Side-chain swaps in an antibody Fv against a DUF1413 protein

The target is a DUF1413 domain-containing protein from Bacillota: MPIVKLTLNDEYYEKLKKMAQAEQKSIQDYIRHTIFQIDTIFTPEEAVKRIREENFEIEDEFELPDVYGEDWTIERGPAGVFGKKFFNYVNAHPDLGIKFKDMGKYGRRAVYRIVKKDD

The starting antibody Fv is: VH: QVQLVQSGAEVKKPGSSVKVSCKASGGDFSRYVYNWVRQAPGQGLEWMGGITAQRGRTNYAQKFQGRVTITADKSTSTAYMELSSLRSEDTAVYYCARAPRGKAVAGRYLDVWGQGTTVTVSS VL: QSVLTQPPSASGTPGQRVTISCSGSSSNLEDTPVNWYQQLPGTAPKLLIYDDDKRPSGVPDRFSGSKSGTSASLAISGLQSEDEADYYCAAWDESLREAVFGGGIKLTVL

The predicted pose of the binder on its target:
């Protein structure tokens, strides 16, 4: 894992520190989040937001790449990590009305289904 | 009862653009992905791209990336395909066709097709 | 060259059974469903078979689909003169991230 070192004058260091603190992040996490914003859209919370915007009906099926469309710019390795995070997230939050269905007919594609949610 | 009705035939010069419309009736426009498939004379079918009618998310075949623009207008239940920088090899019949939204991308199939729009590119 | 390979033509006589093939790869037919489209002369394509082997409403049960590995087949039993058409297989290709079609096969009913 490469390490990057950056020297800042005191004024910019304090600004960066305050910006990171306002979001309850370390300086390093704030830099990663701010610079690589495309990667931040690959979170379970953002995926659920995008799923809601689709206005799916009960029993509709989807895969994560379809919900992202042209925004699905994630590479294969990180995509696998994200896929597992999303699987764990929906299993931990059954009130979302999203259930894992299967790995598809051929066992290689995580397929999710919209289920009835309580009012 | 579900129909996709496309705009009429077009004759274009090389270097120009064409925009074909596809009006849906008899269904819920927002529930579908609208695809464009072309067929050159005596040739097979070639997928160009598609758009989700609800959000306007697009997916384009690499061959057409940068030349094709697919749009959808929910208020008129109409999908559009615009192809720019036309060449003689773009002479073809252009079909719109829809796929159900509730299927994973890999499982999508084109259940209703438009009648086709002939585009002729000649100098 | 088409991503999915089909023979250019096939023929049969009324009442016979014919099989139309489609060959793909690990990036498409092995992992994704095949769909079949019929195109009668001078008309738009029509969905014939989806999800490997399913018929939409209105398609006769003499049309059937199957798939094994990277090969798919469309079978037509009790061949009729109105079955004379072009037949296309189609699938999603994961490497290209595109829908792909076979080159089409012209079925002649003698």
């Amino acid at each position: 894992m490469p390490i990057v070192k950056l020297t800042l004058n005191d004024e910019y260091y304090e600004k960066l520190k305050k910006m990171a603190q306002a979001e309850q992040k370390s300086i390093q996490d704030y830099i990663r989040h701010t610079i690589f914003q495309i990667d931040t859209i690959f979170t379970p919370e953002e995926a659920v937001k995008r799923i809601r915007e689709e206005n799916f009906e009960i029993e509709d099926e989807f895969e994560l790449p379809d919900v992202y469309g042209e925004d699905w710019t994630i590479e294969r390795g990180p995509a696998g990590v994200f896929g597992k995070k999303f699987f764990n997230y929906v299993n931990a939050h059954p009130d979302l009305g999203i259930k894992f269905k299967d790995m598809g007919k051929y066992g290689r594609r995580a397929v999710y289904r919209i289920v009835k949610k309580d009012d | 009862q579900v129909q996709l009705v496309q705009s009429g035939a077009e004759v274009k010069k090389p270097g120009s653009s064409v925009k074909v419309s596809c009006k849906a009736s008899g269904g819920d426009f927002s529930r579908y992905v609208y695809n464009w498939v072309r067929q050159a004379p005596g040739q097979g079918l070639e997928w160009m791209g598609g758009i989700t009618a609800q959000r306007g998310r697009t997916n384009y075949a690499q061959k057409f990336q940068g030349r094709v623009t697919i749009t959808a207008d929910k208020s008129t239940s109409t999908a559009y395909m615009e192809l720019s920088s036309l060449r003689s090899e773009d002479t073809a019949v252009y079909y719109c066709a829809r796929a159900p939204r509730g299927k994973a991308v890999a499982g999508r199939y084109l259940d209703v097709w438009g009648q086709g729009t002939t585009v002729t590119v000649s100098s | 060259q088409s991503v999915l390979t089909q023979p250019p033509s096939a023929s049969g006589t009324p009442g016979q059974r014919v099989t139309i093939s489609c060959s793909g790869s690990s990036s498409n037919l092995e992992d994704t469903p095949v769909n079949w489209y019929q195109q009668l002369p001078g008309t738009a394509p029509k969905l014939l078979i989806y999800d490997d082997d399913k018929r939409p409403s209105g398609v006769p049960d003499r049309f059937s689909g199957s798939k094994s590995g990277t090969s798919a087949s469309l079978a037509i039993s009790g061949l009729q003169s109105e079955d004379e058409a072009d037949y296309y297989c189609a699938a999603w290709d994961e490497s290209l991230r595109e829908a792909v079609f076979g080159g089409g096969i012209k079925l002649t009913v003698l």

Binder residues carry H: for the heavy chain or L: for the light, and are numbered sequentially along each chain. Residues without a prefix are the target's. All structures and outcomes here are computed, so experiments might show something different.

The site has two characters. The heavy chain faces an acidic stretch, where H:Arg31 forms salt bridges with Glu57 and Asp60, and H:Arg55, H:Arg57 and H:Arg101 gather around Glu54. The light chain brings acidic side chains to a largely basic loop bearing Lys105, Tyr106, Arg108 and Arg109.

1. What happens when H:Ala106→Gly removes a methyl group from CDR-H3? Prediction: the variant underperforms the start in silico. The alanine only grazes Glu63, and the variant cannot be placed reliably on the target, so contacts offer little explanation. The start remains the running best.

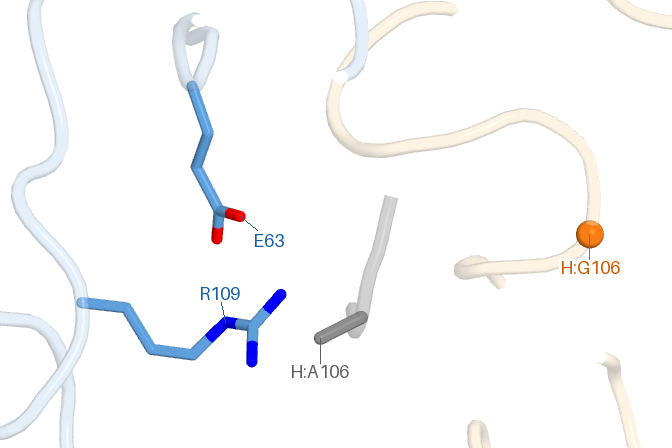
H:Ala106→Gly overlaid on the earlier pose near Glu63 and Arg109, with the old side chain gray, the new residue orange and target residues blue. Throughout, dashed lines are the polar contacts of just the one model drawn; some don't hold up in repeat predictions, and the text doesn't count them.

2. How does CDR-H3 take two larger residues, H:Gly102→Tyr and H:Ala106→Arg? Prediction: computed affinity is far higher, and this becomes the running best. H:Tyr102 keeps the backbone hydrogen bond to Glu61 and adds contact with Asp60. H:Arg106 forms a salt bridge with Glu63 and lies against both it and the like-charged Arg109. The binder also repositions, and H:Arg57 leaves Val67. This variant alone cannot divide the credit between the swaps.

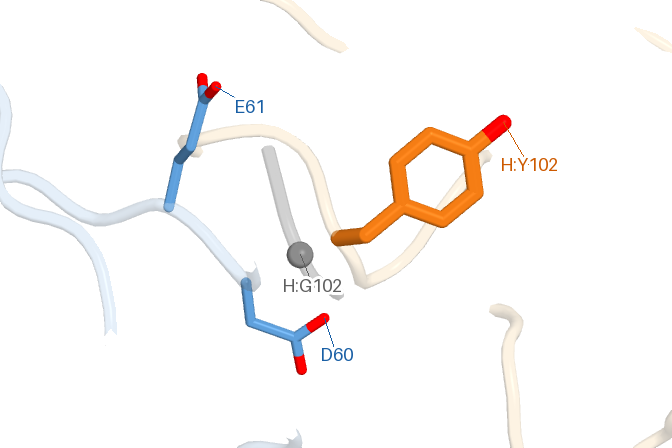
H:Gly102→Tyr beside target Asp60 and Glu61.

3. What if two arginines change together, through H:Arg31→Tyr in CDR-H1 and H:Arg106→Lys? Prediction: modelled binding is sharply reduced. Tyrosine cannot reproduce the salt bridges to Glu57 and Asp60, and lysine may suit Glu63 less well than arginine. With no trustworthy structure for the variant, both explanations are conjecture.

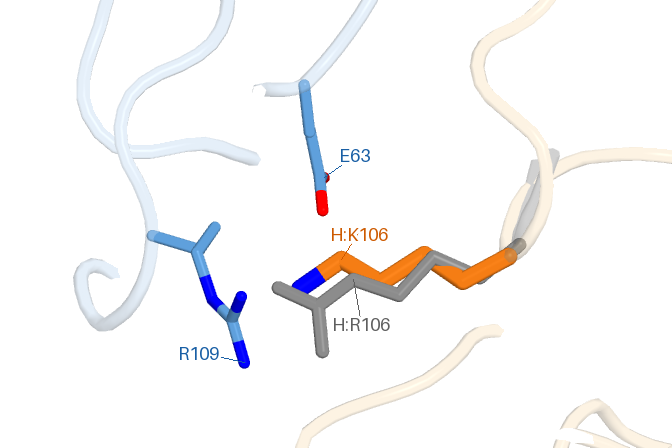
H:Arg106→Lys with target Glu63 and Arg109.

4. Suppose H:Tyr102 stays and the only swap is H:Arg106→Gly? Prediction: this heavily underperforms the running best in silico. The Glu63 salt bridge disappears, and the binder settles differently, with H:Arg101 leaving Phe56 and H:Tyr102 meeting it. The tyrosine evidently cannot sustain the earlier gain with glycine at H:106.

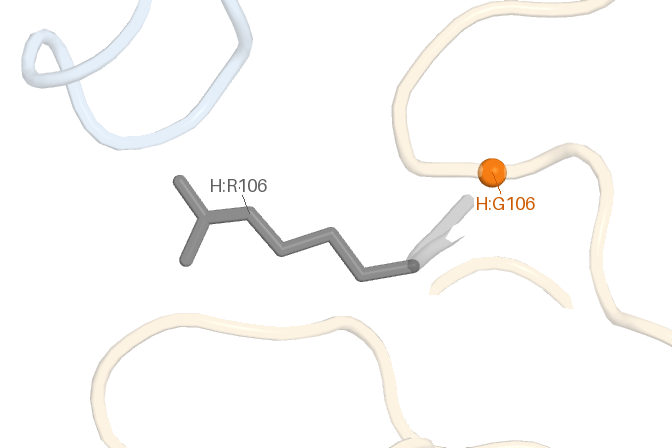
H:Arg106→Gly, with the old binder overlaid on the new pose and no target residue near enough to draw.

5. Where do H:Arg57→Lys in CDR-H2 and H:Lys103→Ala in CDR-H3 lead? Prediction: expected affinity is much lower. Yet H:Lys57 still pairs with Glu54, giving up only the arginine's close packing, and H:103 skims Glu61 either way. Lost packing or less positive charge near an acidic surface could matter, but the contacts do not account well for so large a drop.

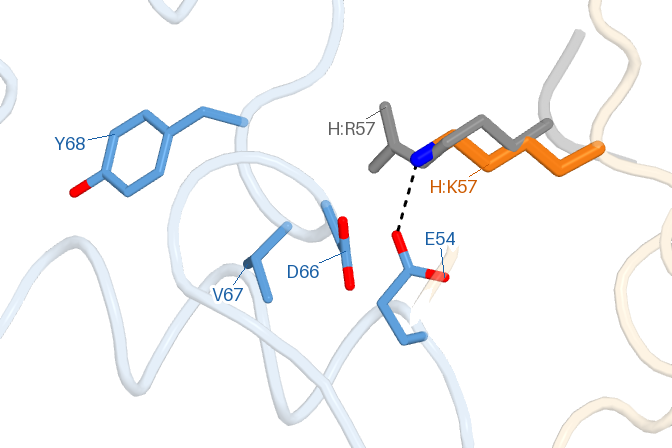
H:Arg57→Lys among target Glu54, Asp66, Val67 and Tyr68.

6. Turning to CDR-L1, what does L:Pro33→Met do? Prediction: it greatly reduces computed binding. Proline rests against Tyr106, whereas methionine leans on Lys105, and the backbone hydrogen bond between L:Asp51 and Lys105 is lost. A compact, rigid ring probably suits the aromatic side chain better than a long, flexible one does.

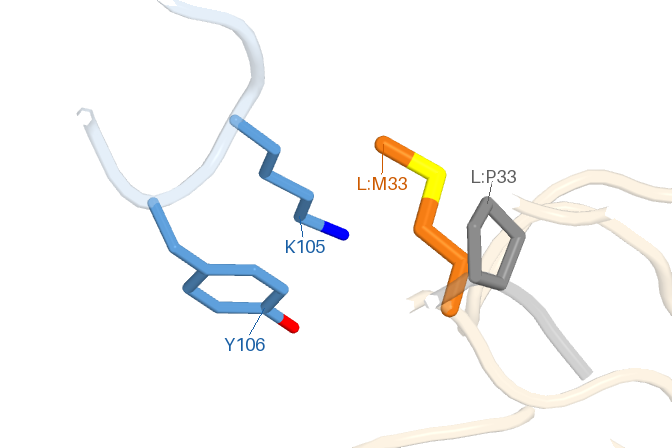
L:Pro33→Met next to target Lys105 and Tyr106.

7. What comes of trading a charge for an amide in CDR-H2, with H:Arg55→Asn? Prediction: modelled binding is improved, and the swap joins the running best. By this stage the arginine offers just a hydrogen bond to the Glu53 backbone. Asparagine instead bonds to both the backbone and side chain of Glu54. Since H:Arg57 and H:Arg101 already pair with that glutamate, a short, neutral partner may fit better than another cation.

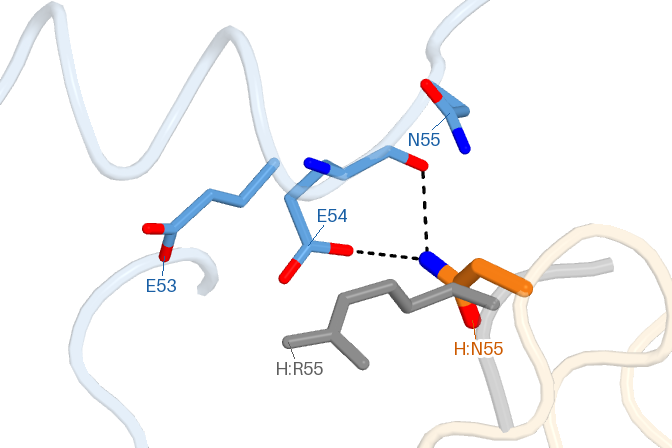
H:Arg55→Asn with the target's Glu53, Glu54 and Asn55.

8. How does H:Arg31→Lys fare, given that it keeps the charge? Prediction: the variant underperforms in silico. Lysine holds neither Glu57 nor Asp60, and H:Arg101 turns toward Glu57, abandoning Glu54 and Phe56. Arginine's broad guanidinium group may be better at spanning the two acids.

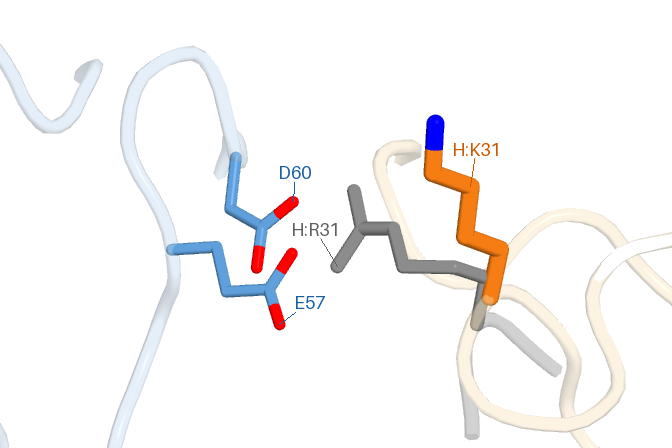
H:Arg31→Lys with target Glu57 and Asp60.

9. What does an aromatic ring do in CDR-H3, through H:Ala104→Phe? Prediction: computed binding is essentially unchanged, and alanine stays. The ring keeps the contacts with Phe62 and Glu63 and reaches Glu61 and Val111, while H:Lys103 gains a salt bridge to Glu61. However, H:Arg106 loses its packing against Glu63, which may offset these gains.

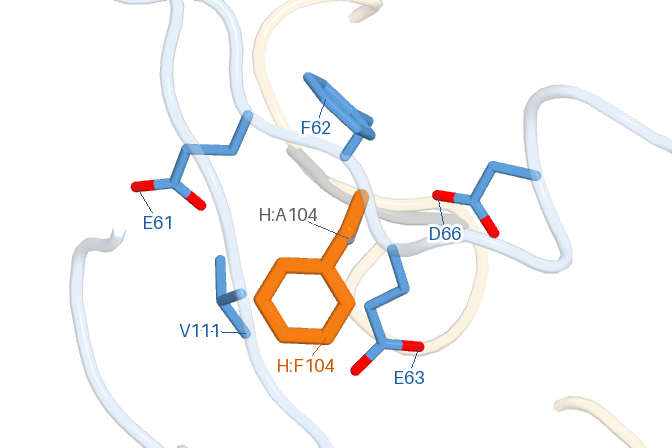
H:Ala104→Phe amid target Glu61, Phe62, Glu63, Asp66 and Val111.

10. In the same loop, what follows from H:Lys103→His with H:Arg106→Ile? Prediction: modelled affinity is far lower. Histidine, like lysine, only brushes Glu61, and isoleucine finds no lasting partner. The binder moves, costing hydrogen bonds from H:Asn55 to the Glu54 backbone and from H:Val105 to Asp66. Variant 4 makes the missing arginine the likelier cause, though the swaps are not separated here.

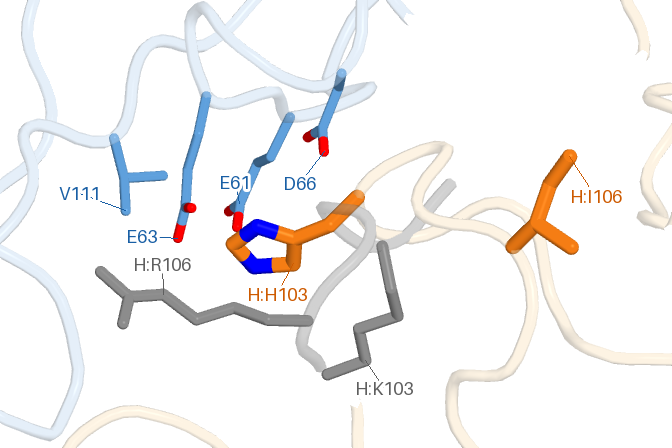
H:Arg106→Ile and H:Lys103→His near Glu61, Glu63, Asp66 and Val111, with the old binder overlaid on the new pose.

11. How about a hydrophobic residue earlier in CDR-H3, H:Arg101→Leu? Prediction: it underperforms in silico by a wide margin. The arginine pairs with the charge of Glu54, hydrogen-bonds to its backbone and lies against Phe56. Leucine keeps none of this, even the aromatic contact, suggesting that the position needs reach as well as charge.

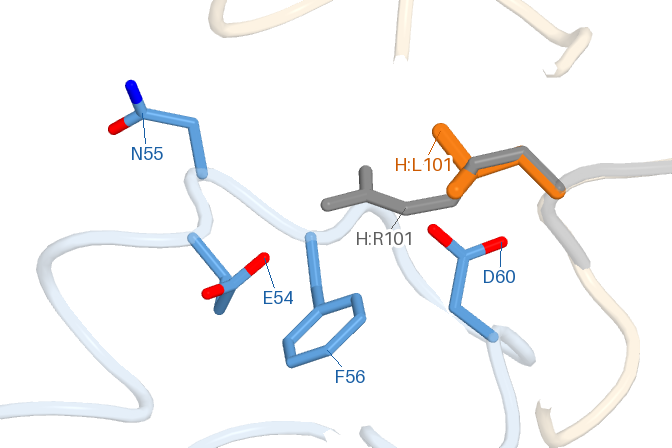
H:Arg101→Leu with the target's Glu54, Asn55, Phe56 and Asp60.

12. What happens when H:Gly107→Glu adds an acid to CDR-H3? Prediction: the variant outperforms the running best in silico and replaces it. Glycine has no stable partner, and glutamate sits near Glu61 and Glu63, where repulsion would be expected, so local contacts do not explain the gain. The effect may be indirect: L:Asp31 gains a salt bridge to Arg109, while L:Glu30 and L:Asp52 trade theirs for a backbone hydrogen bond to Arg108 and packing against Lys105, respectively.

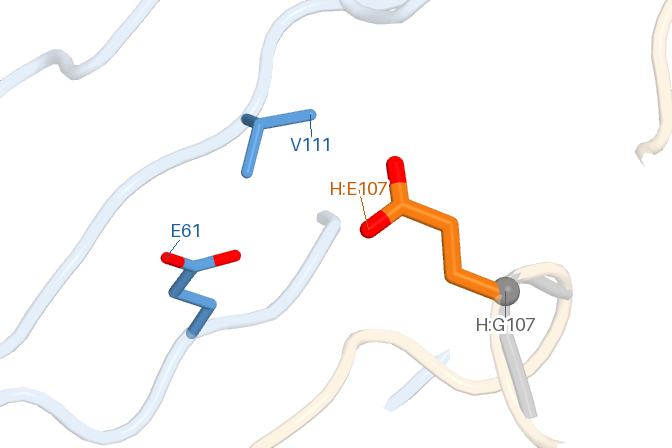
H:Gly107→Glu near target Glu61 and Val111.

13. With H:Glu107 in place, how does H:Arg31→Lys behave? Prediction: modelled binding is about the same, and arginine is retained. This time lysine holds the Glu57 salt bridge, although the one to Asp60 is lost, as is that between L:Glu94 and Arg109. H:Arg101 keeps its partners, which may be why the swap is milder than in variant 8.

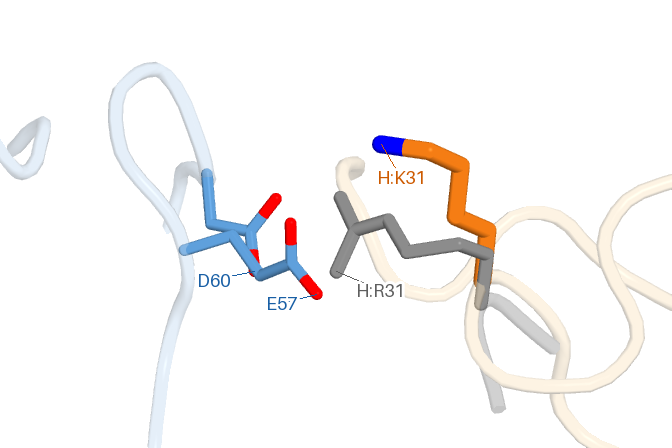
H:Arg31→Lys alongside target Glu57 and Asp60.

14. And what does H:Arg106→Gly do in this setting? Prediction: computed affinity is much lower. Glycine scarcely reaches Glu63, and the salt bridge is gone. H:Glu107 no longer sits close to the target's acids, and L:Glu30 and L:Asp52 recover their salt bridges, but these changes apparently cannot compensate.

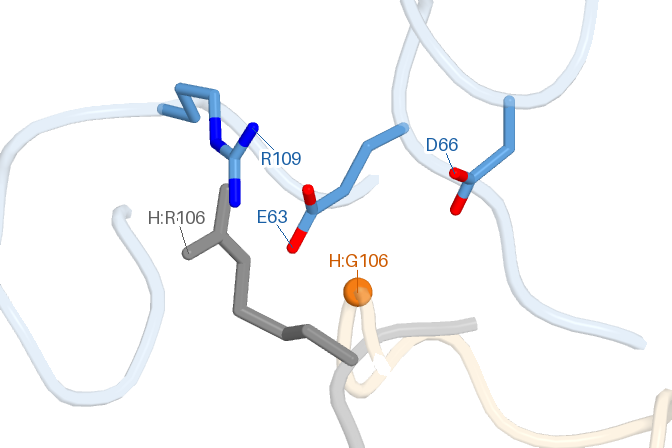
H:Arg106→Gly with target Glu63, Asp66 and Arg109.

15. What if one arginine returns as another leaves, through H:Asn55→Arg and H:Arg106→Gly? Prediction: expected binding is strongly reduced. H:Arg55 forms a salt bridge with Glu54 and bonds to the Glu53 backbone, while H:Gly106 makes only glancing contact with Glu63 and Arg109. Net charge is preserved, which suggests that where the charge sits is what counts.

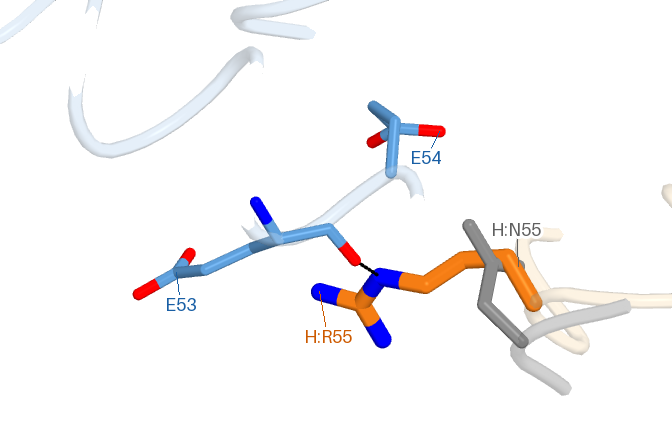
H:Asn55→Arg beside target Glu53 and Glu54.

The best design overall is variant 12, which carries H:Arg55→Asn, H:Gly102→Tyr, H:Ala106→Arg and H:Gly107→Glu. It far outperforms the start in silico, and its interface is modelled with confidence.

Its sequence is: VH: QVQLVQSGAEVKKPGSSVKVSCKASGGDFSRYVYNWVRQAPGQGLEWMGGITAQNGRTNYAQKFQGRVTITADKSTSTAYMELSSLRSEDTAVYYCARAPRYKAVRERYLDVWGQGTTVTVSS VL: QSVLTQPPSASGTPGQRVTISCSGSSSNLEDTPVNWYQQLPGTAPKLLIYDDDKRPSGVPDRFSGSKSGTSASLAISGLQSEDEADYYCAAWDESLREAVFGGGIKLTVL

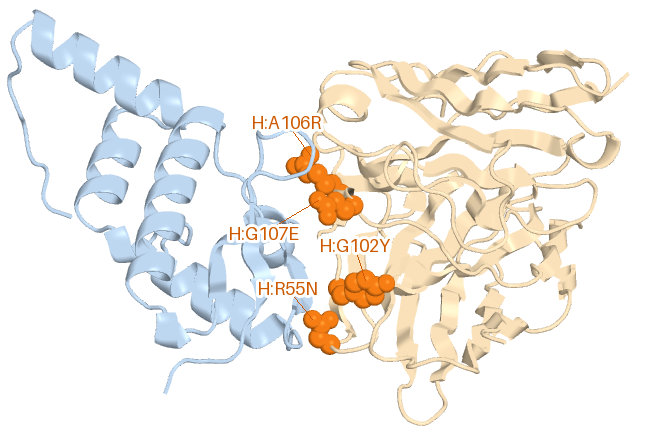
The final complex, with the target pale blue, the binder pale orange and side chains that differ from the start as orange spheres.

What, then, does this target want? The predictions favor arginines placed precisely along its acidic stretch, above all H:Arg106 at Glu63 and H:Arg101 at Glu54 and Phe56. Arginine is also the safer choice at H:31, where tolerance of lysine depends on context, and at H:57, which changes only in a paired swap. At H:55 they prefer a neutral, hydrogen-bonding asparagine, and at H:107 glutamate over glycine, for unclear reasons. H:Tyr102 belongs to the best design, but its own contribution is never isolated.

At the basic loop, the predictions favor L:Pro33 against Tyr106, with L:Asp31, L:Asp51 and L:Glu94 supplying salt bridges that no swap tests directly. They argue against glycine at H:106, leucine at H:101 and methionine at L:33, and they give no reward for the extra bulk of phenylalanine at H:104.